# Designing a minibinder against Mycobacterium tuberculosis ferredoxin

The starting design is an 85-residue helical minibinder that rests its fourth and fifth helices and adjoining loops on a loop-rich face of Mycobacterium tuberculosis ferredoxin.

Target sequence: TYVIGSECVDVMDKSCVQECPVDCIYEGARMLYINPDECVDCGACKPACRVEAIYWEGDLPDDQHQHLGDNAAFFHQVLPGRVAPLGSPGGAAAVGPIGVDTPLVAAIPVECP

Starting design: GLEILEKLRNMSLKEFREYYESLSEKELKNIFLLLIREAKRKGKMRPPPKYSEEYLVEHIMYNIKNGMSVEEIYSMVQKFLKLIQ

Predicted complex (target, then binder):
Amino acid sequence: TYVIGSECVDVMDKSCVQECPVDCIYEGARMLYINPDECVDCGACKPACRVEAIYWEGDLPDDQHQHLGDNAAFFHQVLPGRVAPLGSPGGAAAVGPIGVDTPLVAAIPVECP
Amino acid sequence: GLEILEKLRNMSLKEFREYYESLSEKELKNIFLLLIREAKRKGKMRPPPKYSEEYLVEHIMYNIKNGMSVEEIYSMVQKFLKLIQ
Repeated sequence: TYVIGSECVDVMDKSCVQECPVDCIYEGARMLYINPDECVDCGACKPACRVEAIYWEGDLPDDQHQHLGDNAAFFHQVLPGRVAPLGSPGGAAAVGPIGVDTPLVAAIPVECP
Repeated sequence: GLEILEKLRNMSLKEFREYYESLSEKELKNIFLLLIREAKRKGKMRPPPKYSEEYLVEHIMYNIKNGMSVEEIYSMVQKFLKLIQ
């Protein structure tokens, strides 16, 4: 799978969304999340991101490693304010922006110090 | 053709592991190109605005060469086949 890391937090460039041929990039409140069960490893999203936040899981920097599990958790765990996991909806366009983040991302400080 | 896709659909992981070892790089690229084209023909995969099918296949091949296990490759192939069914 491809993984979106912390460079996306509070940026949400979104240029990657239209490049995904299976529409597996979903919108939270502060960042975007790739569904690992829908991703076909084509890589089209990576060069589209203007802040270089997208990595193939095999190339994840050490300081981004928590996002491998966290991108997956966005779909597999019950997000704040919801009653069931998103699962694999079959495309981001079908559900629209989710508007919430995982607890991990939500805990990241909001500022640029 | 389409017959190879049905053969792949019916393979267990054990069968795929043996089959994969028999494939040349060119043959593997052609399988992914066929998978992409068939998924697009079925309306299950949209063309990226900036990238050719060949570019997508080359990126998949890069990932394979740089650490994908045969189990991960099998899973990726099965994901494509789900789109095509």

The binder loop from Met45 to Tyr51 lies over target Glu19 and Pro21. Helix 4 covers target Cys42 and Gly43, helix 5 meets target Val40 and Asp41, and the loop between them reaches target Trp56. Below, residues belong to the binder unless marked as the target's. Every structure and outcome here is a model's prediction, not a measurement.

## 1. N63F

Asn63, in helix 4, hydrogen-bonds to target Tyr2 and the backbone of target Asp41, and touches target Trp56. The predicted effect of changing it to phenylalanine is a looser hold. The variant cannot be placed reliably, so contacts offer no explanation, though the site may need a polar side chain. Asn63 stays.

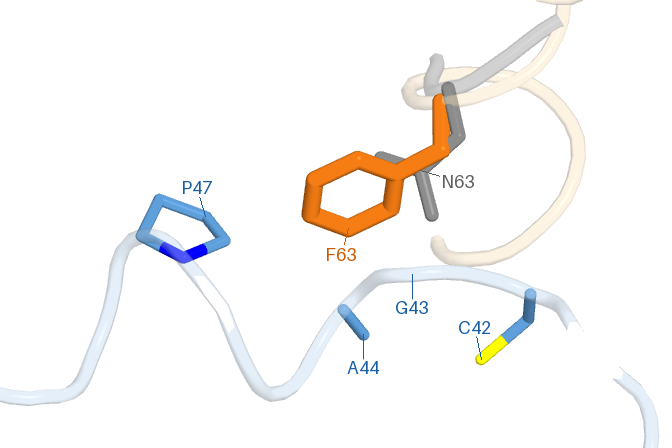
N63F near target Cys42, Gly43, Ala44 and Pro47, with the old binder overlaid on the new pose, the old side chain gray, the new one orange and target residues blue. These views use one predicted model apiece and draw its polar contacts as dashes; only those that persist from model to model count as bonds in the text.

## 2. M68R

Met68, in the loop after helix 4, rests against target Trp56. Think of M68R as a large upgrade to predicted binding, making this the best design so far. Arg68 keeps that contact and adds a hydrogen bond to target Tyr2, although Lys79 loses its bonds to the target backbone. Arginine probably suits the site because it can lie along one aromatic ring while donating a hydrogen bond to the other's hydroxyl.

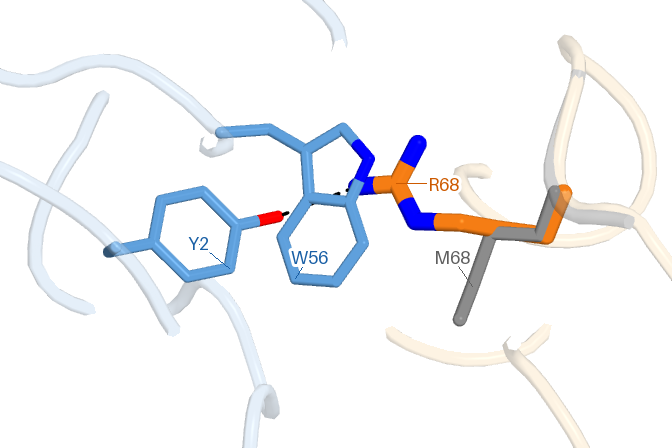
M68R beside target Tyr2 and Trp56, with the old binder overlaid on the new pose.

## 3. R46I, R68V, M76R

Arg46 bonds to the backbone of target Val17, Cys20 and Pro21 and forms a salt bridge with target Asp23. Arg68 engages target Tyr2 and Trp56, and Met76 in helix 5 touches target Asp41. Engineered into the best design so far, these mutations greatly loosen predicted binding and are dropped. No dependable pose emerges, and the blame cannot be divided among them.

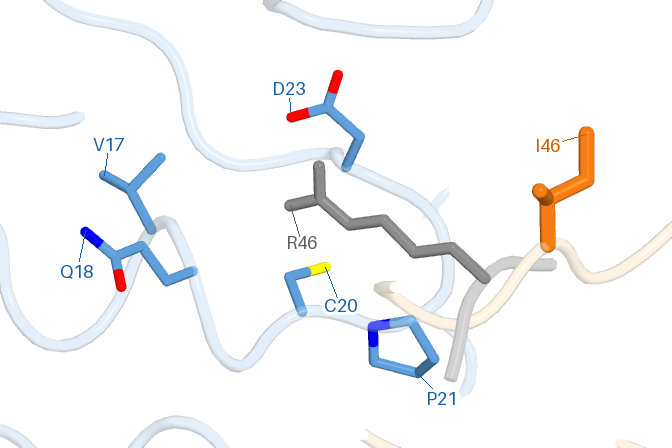
R46I near target Val17, Cys20, Pro21 and Asp23.

## 4. I4V, H59Q, R68F

Ile4, in helix 1, has no lasting target contact. His59, in helix 4, bonds to the backbone of target Gly43 and touches target Pro47, while Arg68 spans target Tyr2 and Trp56. Relative to the best design so far, this variant is predicted to bind worse and is set aside. Gln59 only grazes the target, and Phe68 keeps just the tryptophan contact. The lost hydrogen bonds may matter, although others form elsewhere.

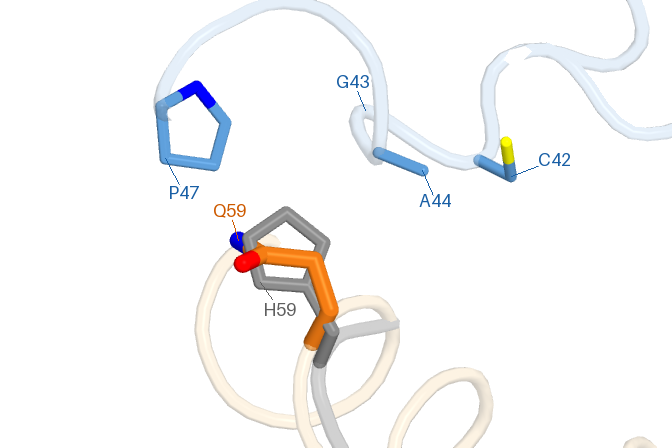
H59Q near target Cys42, Gly43, Ala44 and Pro47.

## 5. R46F, R68F, S75R

Arg46 grips the target around Pro21, Arg68 meets target Tyr2 and Trp56, and Ser75 in helix 5 brushes target Asp41. The computed effect of replacing all three is a much looser hold, so they stay. Phe46 retains only the backbone bond to target Pro21, Arg75 finds no stable partner, and Phe68 touches only target Trp56. Asn63 also releases target Tyr2, which may contribute.

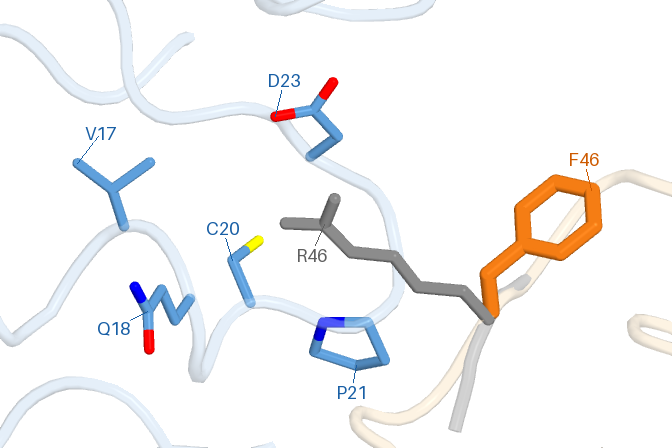
R46F near target Val17, Cys20, Pro21 and Asp23.

## 6. Y51R

Loop residue Tyr51 only skims target Glu19. Think of Y51R as a neutral mutation for predicted binding; it is not carried forward. Arg51 forms a salt bridge with that glutamate, but Arg46 loses its bonds to target Val17 and Cys20, possibly cancelling the gain.

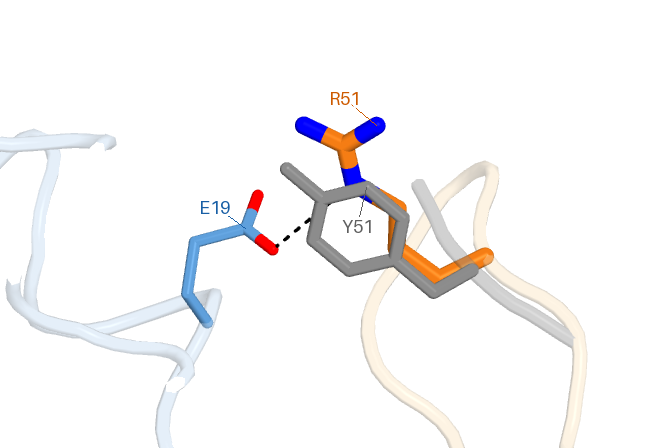
Y51R beside target Glu19.

## 7. M45A, K50V, Y51N

Met45 lies against target Pro21, while Lys50 and, more faintly, Tyr51 touch target Glu19. Built into the best design so far, these mutations sharply weaken modelled binding and are discarded. All three shorter side chains scarcely reach their partners, suggesting that this loop needs longer ones.

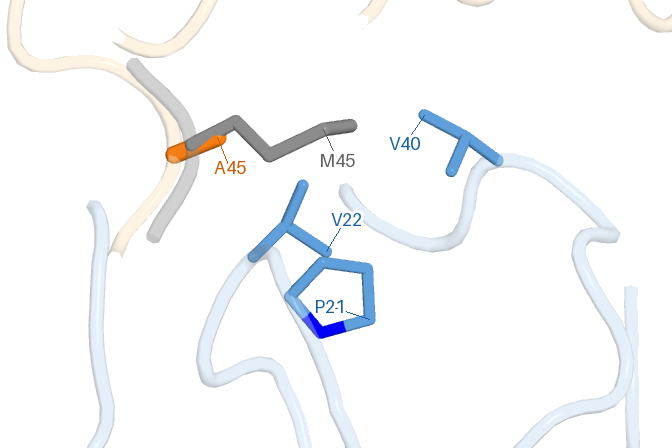
M45A near target Pro21, Val22 and Val40.

## 8. H59M, R68M, V70A

His59 contacts target Gly43 and Pro47, Arg68 holds target Tyr2 and Trp56, and Val70 in helix 5 makes no consistent contact. Compared with the best design so far, the variant is expected to bind far worse and is not kept. Met59 meets target Ala44, while Met68 lacks the bond to target Tyr2. Undoing the gain of variant 2 is the likeliest cause.

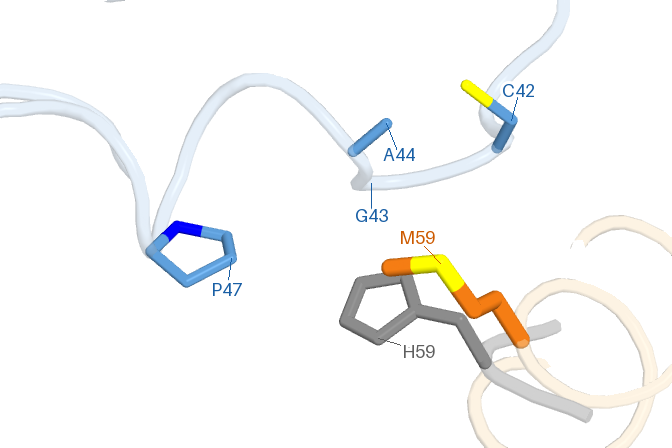
H59M near target Cys42, Gly43, Ala44 and Pro47.

## 9. H59Q, R68F, E72D

His59 sits on target Gly43 and Pro47, and Arg68 bonds to target Tyr2 while sharing target Trp56 with Glu72 of helix 5. With these mutations, the predicted hold is neither tighter nor looser, and none is adopted. Gln59 makes only glancing contacts, while Phe68 and Asp72 both touch the tryptophan. Variant 4 shares two of the mutations yet fares worse, a difference the contacts do not clearly explain.

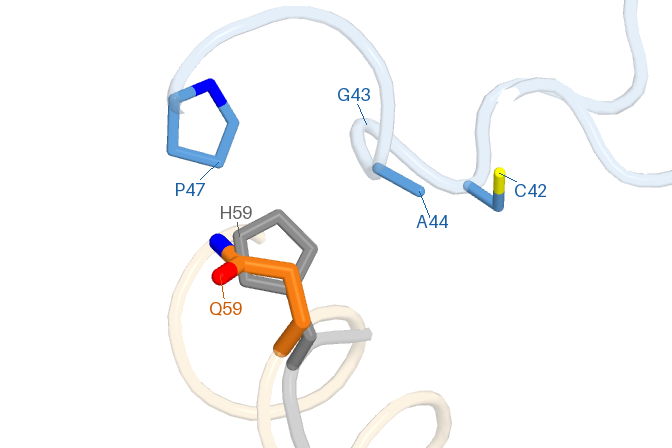
H59Q beside target Cys42, Gly43, Ala44 and Pro47.

## 10. R46K, P47L, L56Y

Arg46 bonds to the target backbone and pairs with target Asp23. Binder Pro47 has no stable contact, and Leu56 in helix 4 touches target Cys42. Think of this trio as an upgrade to predicted binding; all three are carried forward.

Tyr56 spreads over target Pro21, Cys42 and Ala44 and bonds to the backbone of target Glu19, a residue that also gains hydrogen bonds from Tyr51 and Tyr55. Lys46 keeps only the backbone bond to target Pro21, which Leu47 grazes. The ring and hydroxyl of Tyr56 plausibly help, but no variant isolates them.

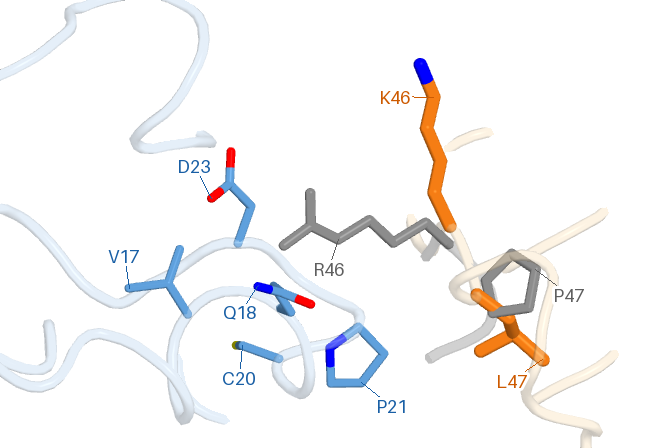
R46K and P47L near target Val17, Cys20, Pro21 and Asp23.

## 11. K46E, H59M, E72D

Lys46 bonds through its backbone to target Pro21, His59 now touches target Ala44, and Glu72 touches target Trp56. Engineered into the best design so far, these mutations roughly preserve predicted binding and are not retained. Met59 covers target Gly43 and Ala44, and Asp72 stays on the tryptophan. Glu46 keeps the backbone bond, which may explain why reversing the charge is tolerated.

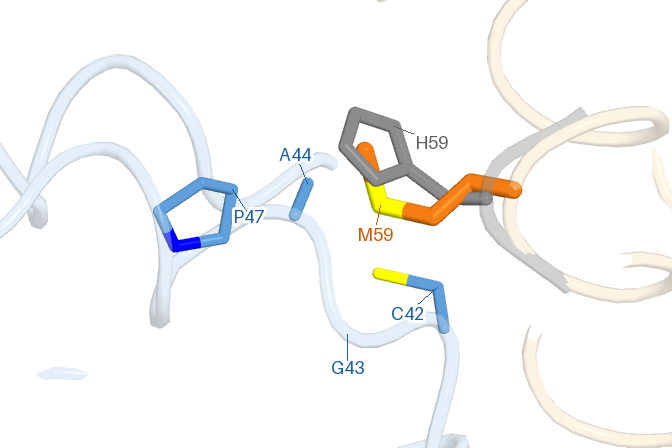
H59M beside target Cys42, Gly43, Ala44 and Pro47.

## 12. K29R, K50H, Y51R

Neither Lys29 in helix 3 nor Lys50 now has a lasting contact, while Tyr51 hydrogen-bonds to target Glu19. Relative to the best design so far, this variant is predicted to bind slightly better and replaces it. His50 hydrogen-bonds to the glutamate and Arg51 forms a salt bridge with it, though Tyr55 lets go. Arg29 stays unengaged. Better pairing with the negative charge is a plausible reason, although Y51R alone is neutral in variant 6.

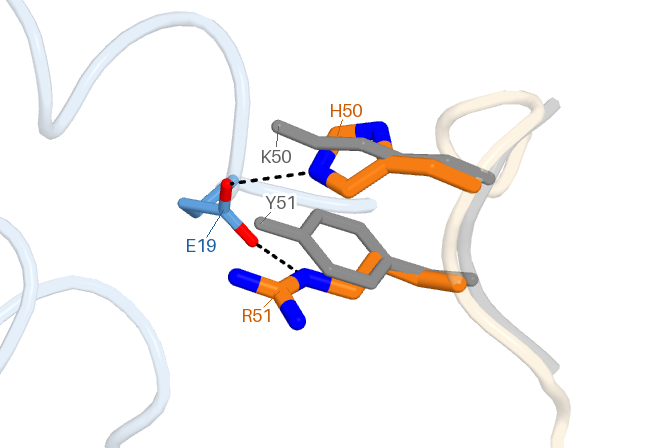
Y51R and K50H beside target Glu19.

## 13. H59M

His59 rests against target Ala44 and Pro47. The computed effect of changing it to methionine is a slightly tighter hold, and the mutation is kept. Met59 lies on target Gly43 and Ala44, where a flexible nonpolar chain may fit better now that histidine has no hydrogen bond to lose. Accompanying mutations could mask so small a gain in variants 8 and 11.

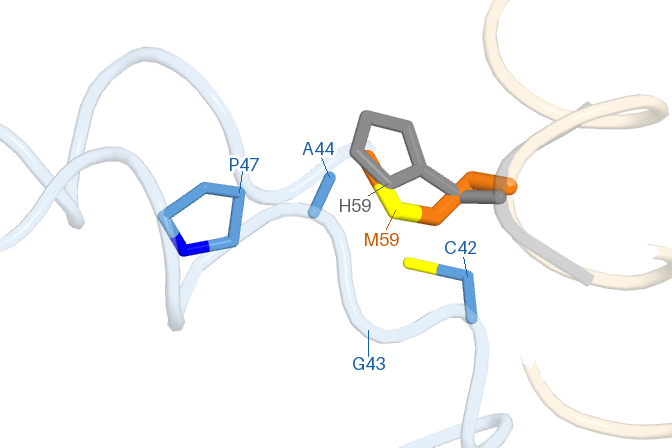
H59M with target Cys42, Gly43, Ala44 and Pro47.

## 14. I60V, R68V, M76K

Ile60 in helix 4 touches target Cys42, Arg68 engages target Tyr2 and Trp56, and Met76 meets target Asp41. Think of this set as a large downgrade to predicted binding; it is dropped. Val60 keeps its contact and Lys76 bonds to the backbone of target Asp41. Val68 loses both aromatic partners, probably the main cost, though it is not tested alone.

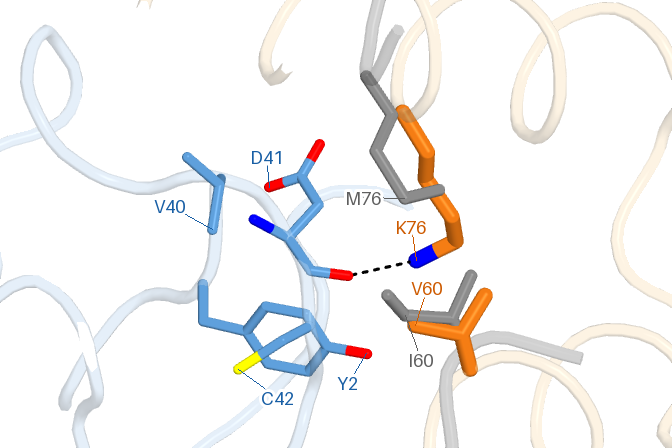
M76K and I60V near target Tyr2, Val40, Asp41 and Cys42.

## The final design and what the predictions favor

Variant 13 is the best overall, carrying K29R, R46K, P47L, K50H, Y51R, L56Y, H59M and M68R. Its interface is confidently modelled, and it is predicted to bind far better than the start.

Final design: GLEILEKLRNMSLKEFREYYESLSEKELRNIFLLLIREAKRKGKMKLPPHRSEEYYVEMIMYNIKNGRSVEEIYSMVQKFLKLIQ

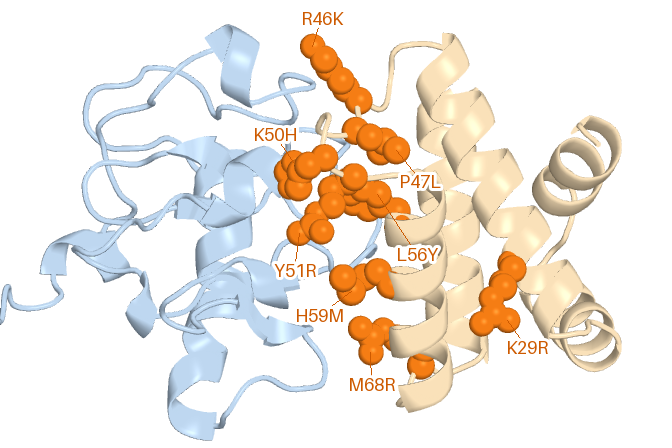
The final complex, with the target pale blue, the binder pale orange and side chains that differ from the start as orange spheres.

Most clearly, the predictions favor arginine at position 68, lying on target Trp56 and joining Asn63 in bonding to target Tyr2. Along helix 4, they favor Tyr56 with nonpolar Met59 and Ile60 over target Cys42 to Ala44. Target Glu19 is best served by a hydrogen-bonding side chain at 50 together with a positive one at 51. Met45 covers target Pro21, while position 46 appears to contribute mainly its backbone. Met76, Lys79 and Phe80 complete the interface over target Val40 and Asp41, with the lysine supplying a salt bridge.

The predictions disfavor phenylalanine at 63 and shortening 45, 50 and 51 together. Valine at 68, hydrophobic residues at 46 and positive charges at 76 also look risky, though each appears only alongside other mutations.